The target is a DUF7041 domain-containing protein from the spider family Nephilidae, and the sequence used here may be a single domain of it. Its partner is a 78-residue helical minibinder.

Target sequence: MEDISAVKIPAFVSSDPTLWFGMLESTFELAIPKPITDERTKYNYCVAHLSPVAAMAVRDVILSPGSTNPYSKLKEEVMPDAVKVKARKFANF

Starting binder: MEEEIEEIKEMIELMEVLLESLQRMQRANNDEDDELMRQALANLIQSLKKEIAKLKKLLKELEAKAKAAGKKKKKKKQ

Here is the predicted structure of the unmutated complex.
């Protein structure tokens, strides 16, 4: 039975998501006994380690099952600022 | 003050909607090969519950301050 803690995922870096994904991808490439390459597996490790605020930012991806590239979509949605513009809570004006 | 309270209420509401959606996904997940997904959902659900609880405590504190201020506003208006 696979255990989510078998791979040591770095803590989510909310101030720099690009850095976090870089660290993740290095972790996947260096995983023992073999590199982790499966999109679904990568996605599951990400979801397990998102902060609640980050999960809110990508809720559309999490709630849209059936994607063929779930890790890539999650990464795209967390990356740079489209989320902040869309989810702006300070909608002044 | 009132803007901050409203923002926190909206965040809590959105987090509760996400929590309910994740719990539905968890109940619907019966695939024997999705053990990693099952654990990932459980971790996120637990983390989300903890954050909601923290925000609700903060909201109670802010509402108490606003209630005192709002009570004074209503007395002045009267």
């Amino acid at each position: 039975m696979e255990d989510i803690s078998a791979v040591k995922i770095p803590a989510f870096v909310s101030s720099d998501p690009t850095l976090w994904f870089g660290m993740l991808e290095s972790t996947f490439e260096l995983a023992i006994p073999k590199p982790i390459t499966d999109e679904r597996t990568k996605y599951n490790y990400c979801v397990a380690h998102l902060s609640p605020v980050a999960a809110m930012a990508v809720r559309d991806v999490i709630l849209s099952p059936g994607s063929t590239n779930p890790y890539s979509k999650l990464k795209e949605e967390v990356m740079p600022d489209a989320v902040k513009v869309k989810a702006r809570k300070f909608a002044n004006f | 003050m009132e803007e901050e309270i409203e923002e926190i209420k909206e965040m809590i509401e959105l987090m509760e909607v996400l929590l309910e959606s994740l719990q539905r996904m968890q109940r619907a997940n019966n695939d024997e090969d999705d053990e990693l997904m099952r654990q990932a959902l459980a971790n996120l659900i637990q983390s989300l519950k903890k954050e909601i609880a923290k925000l609700k405590k903060l909201l109670k504190e802010l509402e108490a301050k606003a209630k005192a201020a709002g009570k004074k506003k209503k007395k002045k208006k009267q």

The site is mostly helical. The binder's first helix lies against target A55, M56 and L63, while its second runs from target I4 past N44 and A48 to P52. All structures and effects on binding described here are computed, and none is measured. Each mutant is made from the running best, and its swaps carry forward only if it outperforms that design.

## Mutant 1

Problem: Binder L14, in the first helix, rests on target M56, and S47, in the second, grazes target P52. What does L14Y + S47M do?

Solution: It is predicted to weaken binding sharply. No reliable pose emerges. Both side chains grow, so crowding is plausible, but either could be responsible.

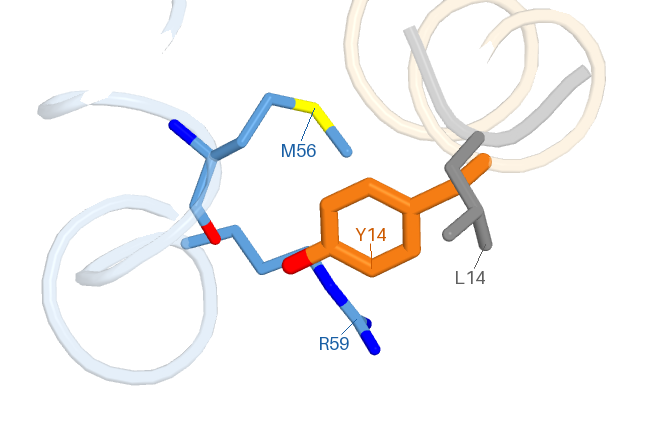
L14Y near target M56 and R59, overlaid on the earlier pose, with the old side chain gray, the new one orange and target residues blue. Throughout, dashed lines are the polar contacts of just the one model drawn; a bond that most other predictions lack is treated as absent in the text.

## Mutant 2

Problem: Binder L22 brushes target I62 and L63, while E51 lies against target P52. How does L22F + E51L fare?

Solution: The modelled interaction gets much weaker, and the binder's placement becomes uncertain. Making these positions more hydrophobic does not help here, and there are no dependable contacts to explain why.

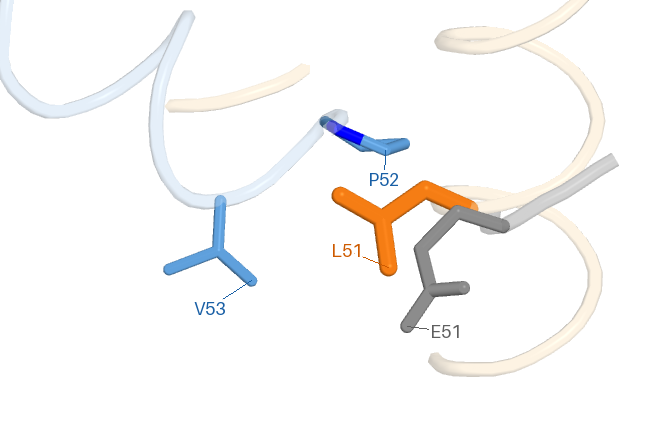
E51L near target P52 and V53, overlaid on the earlier pose.

## Mutant 3

Problem: Binder E7 skims target K89, M15 rests on target M56, and L36 nestles among target I4, T41, N44 and Y45. What follows from E7D + M15L + L36N?

Solution: The combination is expected to reduce affinity, and it yields no trustworthy pose. One suspect is the polar asparagine, which would pay to shed water in the space leucine filled.

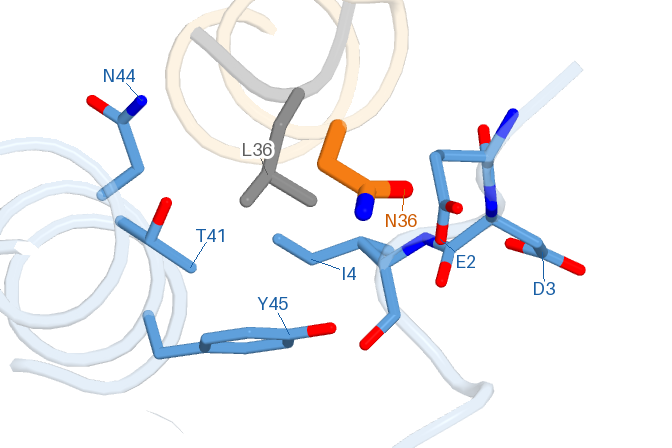
L36N among target I4, T41, N44 and Y45, overlaid on the earlier pose.

## Mutant 4

Problem: Binder M15 touches target M56, whereas A66 has no lasting target contact. What is the effect of M15L + A66Y?

Solution: Predicted affinity is essentially unchanged, so neither swap is kept. L15 still meets target M56 and Y66 stays out of the interface. This suggests that M15L was not the main trouble in mutant 3.

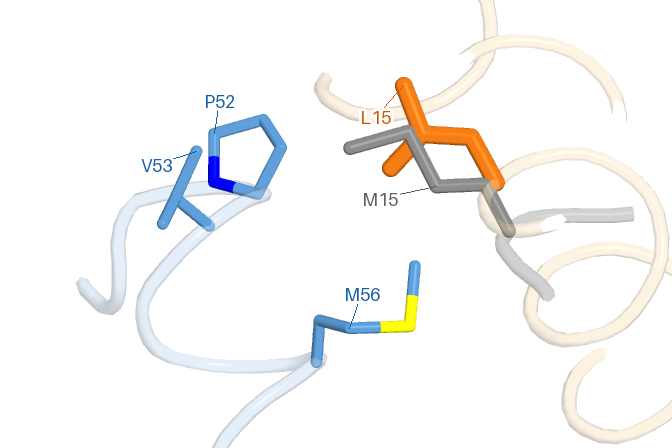
M15L beside target P52, V53 and M56.

## Mutant 5

Problem: Binder A40, in the second helix, sits against target N44, V47 and A48. What happens with A40W?

Solution: The modelled interface deteriorates severely, leaving no credible pose. This lone swap takes the blame. Alanine lets two helices approach closely, and tryptophan probably cannot fit between them.

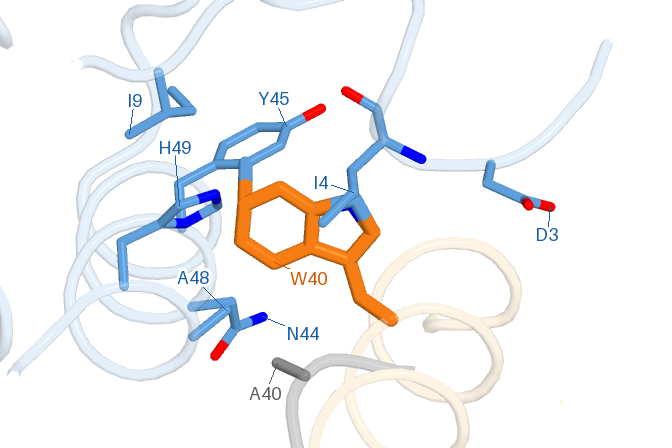
A40W with target N44, Y45, A48 and H49.

## Mutant 6

Problem: Binder L44 contacts target A55, and L48 just reaches target P52. How does the complex respond to L44K + L48F?

Solution: A large loss of affinity is predicted, with no settled pose. Burying lysine's charge against a nonpolar surface is a likely cost, though the bulkier phenylalanine may contribute.

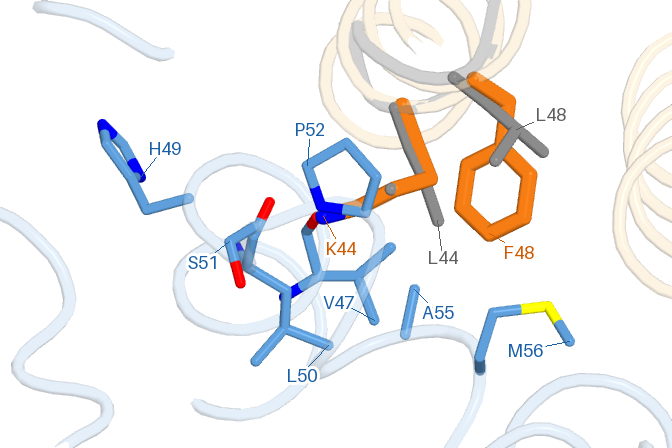
L44K + L48F near target V47, P52 and A55, overlaid on the earlier pose.

## Mutant 7

Problem: Binder L18, in the first helix, lies on target A55, M56 and L63. What comes of L18F?

Solution: It is predicted to strengthen binding and becomes the running best. F18 keeps those partners and adds target R59 and I62. Binder L44 also reaches target I62, while M37 leaves target Y43. The broad ring probably covers this largely hydrophobic patch more fully than leucine.

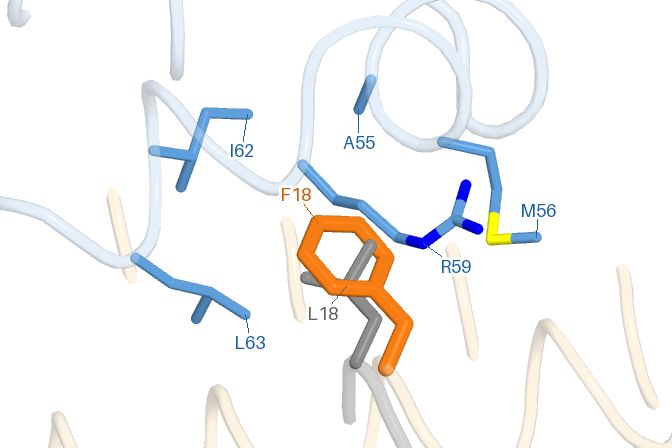
L18F with target A55, M56, R59, I62 and L63.

## Mutant 8

Problem: Binder L36 touches target I4, T41, N44 and Y45; L44 touches target V47, A55 and I62; and E51 touches target P52. What does L36I + L44I + E51D do?

Solution: The modelled interaction gets far weaker, and no pose is convincing. Each swap preserves chemical character, so shape may matter: isoleucine branches nearer the backbone than leucine, and aspartate is shorter than glutamate.

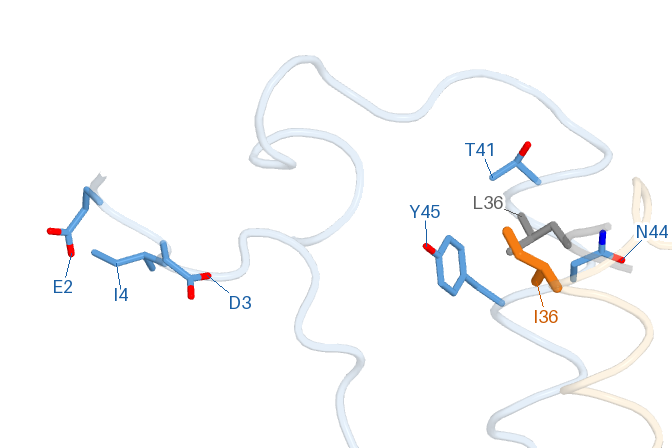
L36I among target I4, T41, N44 and Y45.

## Mutant 9

Problem: In the running best, binder L14 only grazes target M56 and R59, and M37 only grazes target R40 and N44. How does L14E + M37R fare?

Solution: The pair is expected to enhance affinity, and both swaps carry forward. R37 settles against target N44, E14 remains in light contact, and binder M25 loses target P65. Charged side chains may suit these partly exposed positions, although the contacts explain little of the gain.

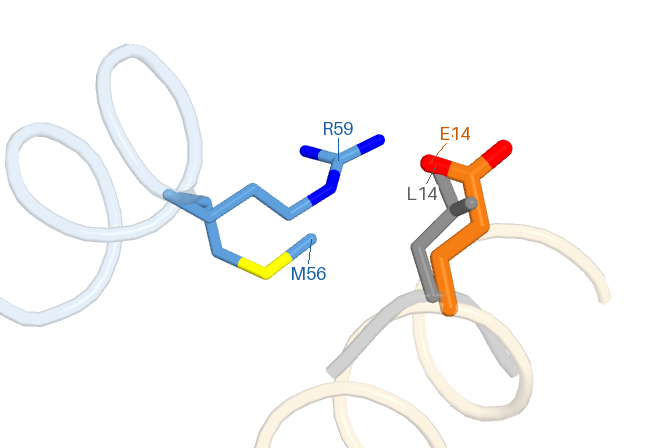
L14E beside target M56 and R59.

## Mutant 10

Problem: Neither binder M1, at the chain's tip, nor M11, in the first helix, holds a steady target contact. What follows from M1S + M11V?

Solution: The modelled interface improves, giving a new running best. S1 makes no lasting contact, but V11 meets target K89, F90 and F93. Binder I8 and L58 also reach target F93, and E14 forms a salt bridge with target K89. The compact valine may make room for the target's C-terminal end, though it is not tested alone.

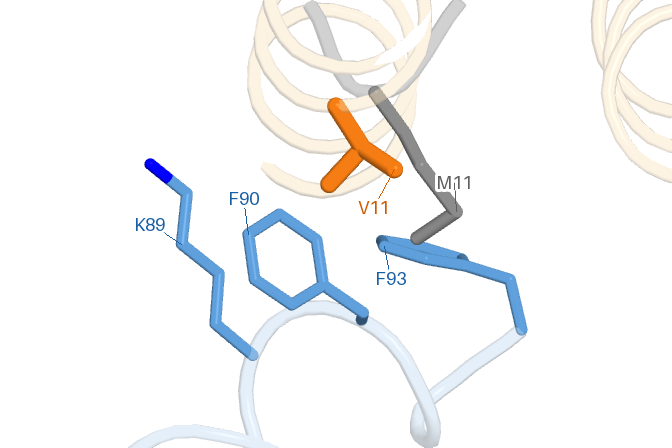
M11V with target K89, F90 and F93.

## Mutant 11

Problem: Binder F18 covers target A55, M56, R59, I62 and L63, and L36 sits among target I4, T41, N44 and Y45. What happens with F18Y + L36W?

Solution: Binding is predicted to weaken greatly, and the pose is unreliable. Tryptophan may overfill the space at 36, while tyrosine brings a hydroxyl to a mostly nonpolar patch.

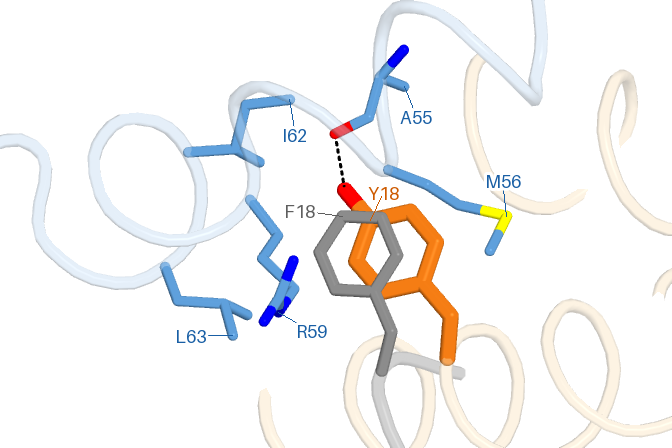
F18Y with target A55, M56, R59, I62 and L63.

## Mutant 12

Problem: Binder E4 brushes target F93. E14 now forms salt bridges with target R59 and K89 and leans on target F90. What is the effect of E4M + E14F?

Solution: The modelled interaction gets weaker. M4 has no steady partner, and F14 rests on target M56 and R59 without either salt bridge. Binder V11 loses target K89, and L58 loses target F93. An acid probably suits the space between two positive side chains better than a ring does.

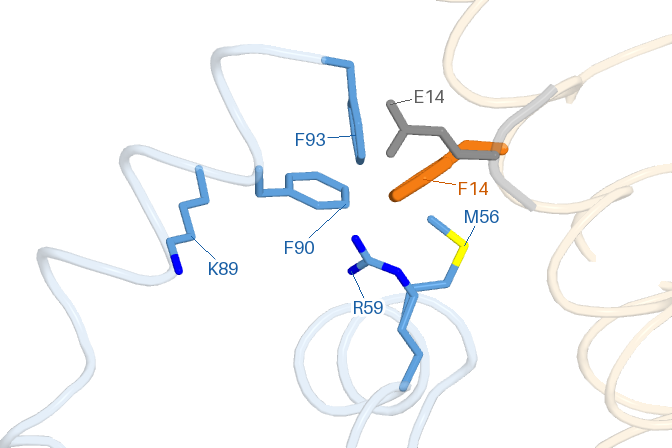
E14F with target M56, R59, K89, F90 and F93.

## Mutant 13

Problem: Binder A40 lies against target N44 and A48, and L58 against target F93. What comes of A40L + L58Q?

Solution: Affinity is expected to fall steeply. L40 keeps the same partners, but neighboring L36 loses target T41 and N44, as though the helix were wedged away. Q58 only skims target F93, and V11 loses target K89. Both extra bulk at 40 and polarity at 58 could hurt.

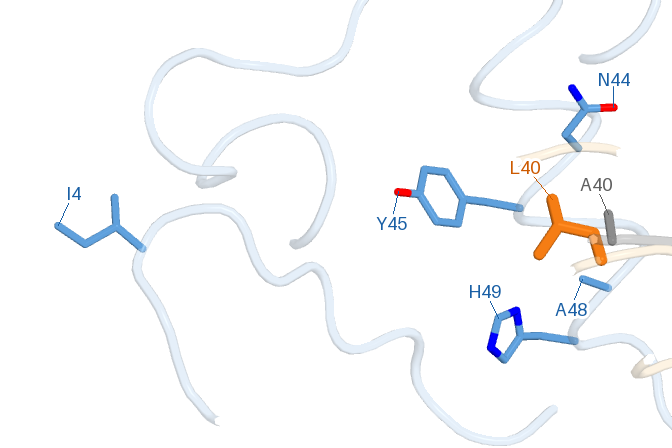
A40L with target I4, N44, Y45, A48 and H49.

## Mutant 14

Problem: Binder S21 touches target L63, N43 touches target A48, and K54 has no steady target contact. How does S21D + N43M + K54R fare?

Solution: The modelled interaction gets stronger, and all three swaps enter the running best. D21 stays on target L63, M43 spans target I4 and A48, and R54 hydrogen-bonds to the backbone of target F93. Binder L44 gives up target A55. Added nonpolar contact and the new hydrogen bond may both help, but their shares are unknown.

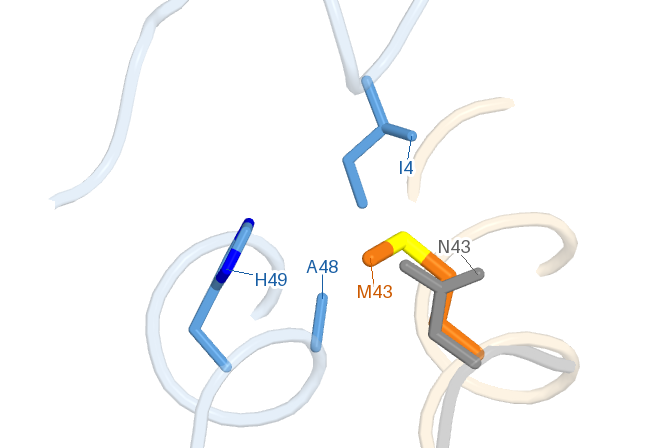
N43M with target I4, A48 and H49.

## Mutant 15

Problem: Binder F18 still covers target A55, M56, R59, I62 and L63, with L36 against target I4, T41, N44 and Y45. What does F18Y + L36A do?

Solution: It is predicted to weaken binding. Y18 hydrogen-bonds to the backbone of target A55 but loses I62, and A36 only brushes target E2, I4 and N44. Binder M15 gains target F90. The new contacts apparently cannot repay the lost packing, though the two swaps cannot be separated.

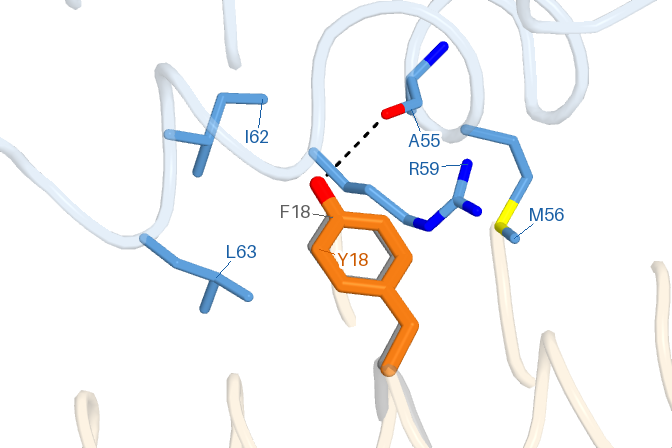
F18Y beside target A55, M56, R59, I62 and L63.

## Mutant 16

Problem: Binder F18 spans the patch from target A55 to L63, R37 lies on target N44, and L48 grazes target P52. What follows from F18L + R37M + L48I?

Solution: The modelled interface deteriorates. L18 misses target I62 and L63, binder L44 loses target I62, and E14 loses target F90 and its salt bridge to R59. Gains include M37 on target Y43, I48 on target P52 and a salt bridge from D21 to target R59. Removing the ring is a likely cause, consistent with mutant 7.

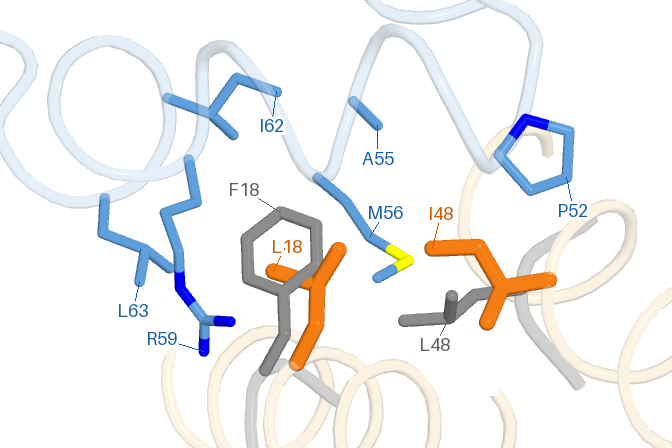
F18L + L48I with target P52, A55, M56, R59, I62 and L63.

## Mutant 17

Problem: Binder R37 rests on target N44, and L44 on target V47 and I62. What happens with R37E + L44F?

Solution: These swaps are expected to reduce affinity. E37 keeps target N44 and forms a salt bridge with target R40, and binder L22 gains target L63. F44 retains target V47 but trades I62 for P52 and A55. The ring may fit less well than leucine, and the added salt bridge does not rescue the pair.

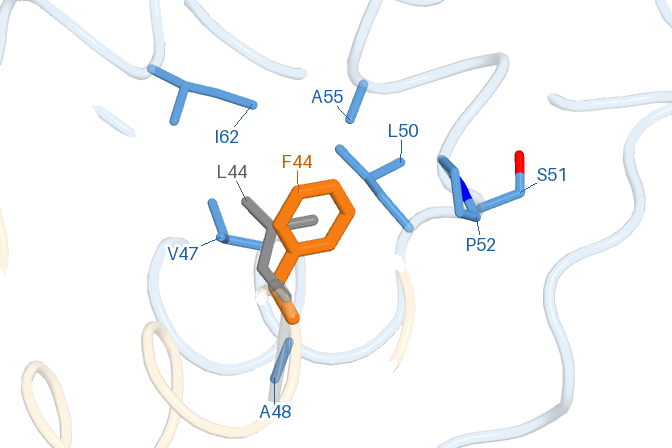
L44F with target V47, P52, A55 and I62.

## Mutant 18

Problem: Binder M15 touches target M56; L36 touches target I4, T41, N44 and Y45; and M43 touches target I4 and A48. How does M15L + L36M + M43I fare?

Solution: Weaker binding is predicted. L15 adds target P52 and M36 adds target E2, but I43 no longer reaches target I4. Despite some fresh packing elsewhere, binder E14 loses both salt bridges and V11 loses target F93. The binder may shift enough to loosen these distant contacts, with no single swap clearly responsible.

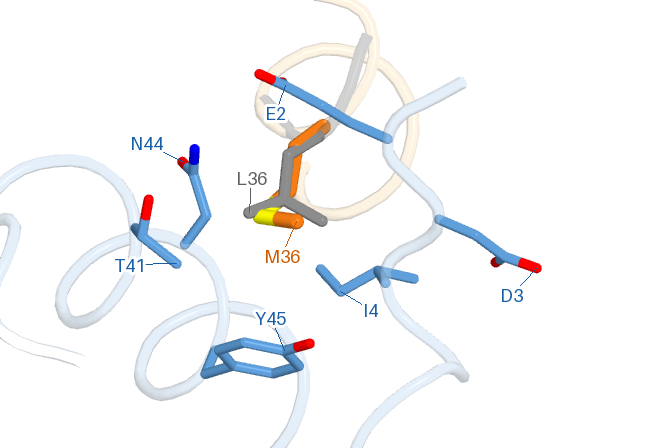
L36M among target E2, I4, T41, N44 and Y45.

## What this target wants

The best design overall is mutant 14, which carries M1S + M11V + L14E + L18F + S21D + M37R + N43M + K54R. Its modelled interface is confident and greatly improved over the start.

Final binder: SEEEIEEIKEVIEEMEVFLEDLQRMQRANNDEDDELRRQALAMLIQSLKKEIARLKKLLKELEAKAKAAGKKKKKKKQ

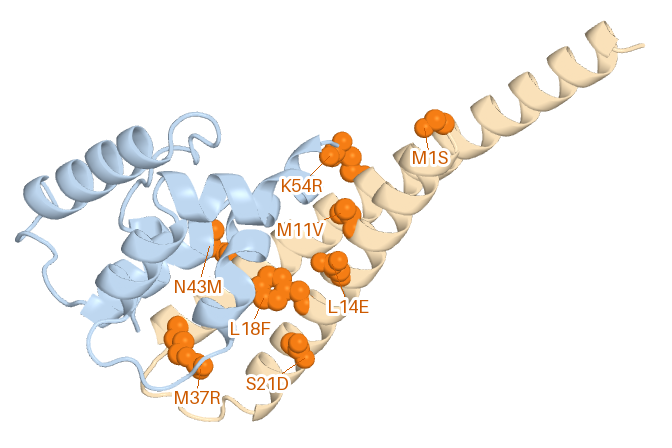
The whole final complex, with the target pale blue, the binder pale orange and side chains that differ from the start as orange spheres.

The predictions favor phenylalanine at binder position 18, covering target A55, M56, R59, I62 and L63. Along the second helix, they favor alanine at 40, close against target N44 and A48, flanked by leucine at 36 for target I4 and Y45 and leucine at 44 for target V47 and I62. Only the preferences at 18 and 40 rest on isolated swaps, and the others are inferred from combinations.

Toward the target's C-terminal end, the models favor compact valine at binder position 11, with hydrophobic I8 and L58 around target F93 and R54 bonding to its backbone. Glutamate at 14 pairs with target R59 and K89. Elsewhere, methionine at 43 reaches both target I4 and A48, and arginine at 37 lies on target N44. Position 15 appears to accept methionine or leucine.

The computed results argue against bulk at 40, aromatic rings at 14, and tyrosine or leucine at 18. Every mutant that replaces L36, L44 or E51 also has lower predicted affinity, even when the chemistry is similar, so a close fit of shape appears to matter as much as hydrophobicity.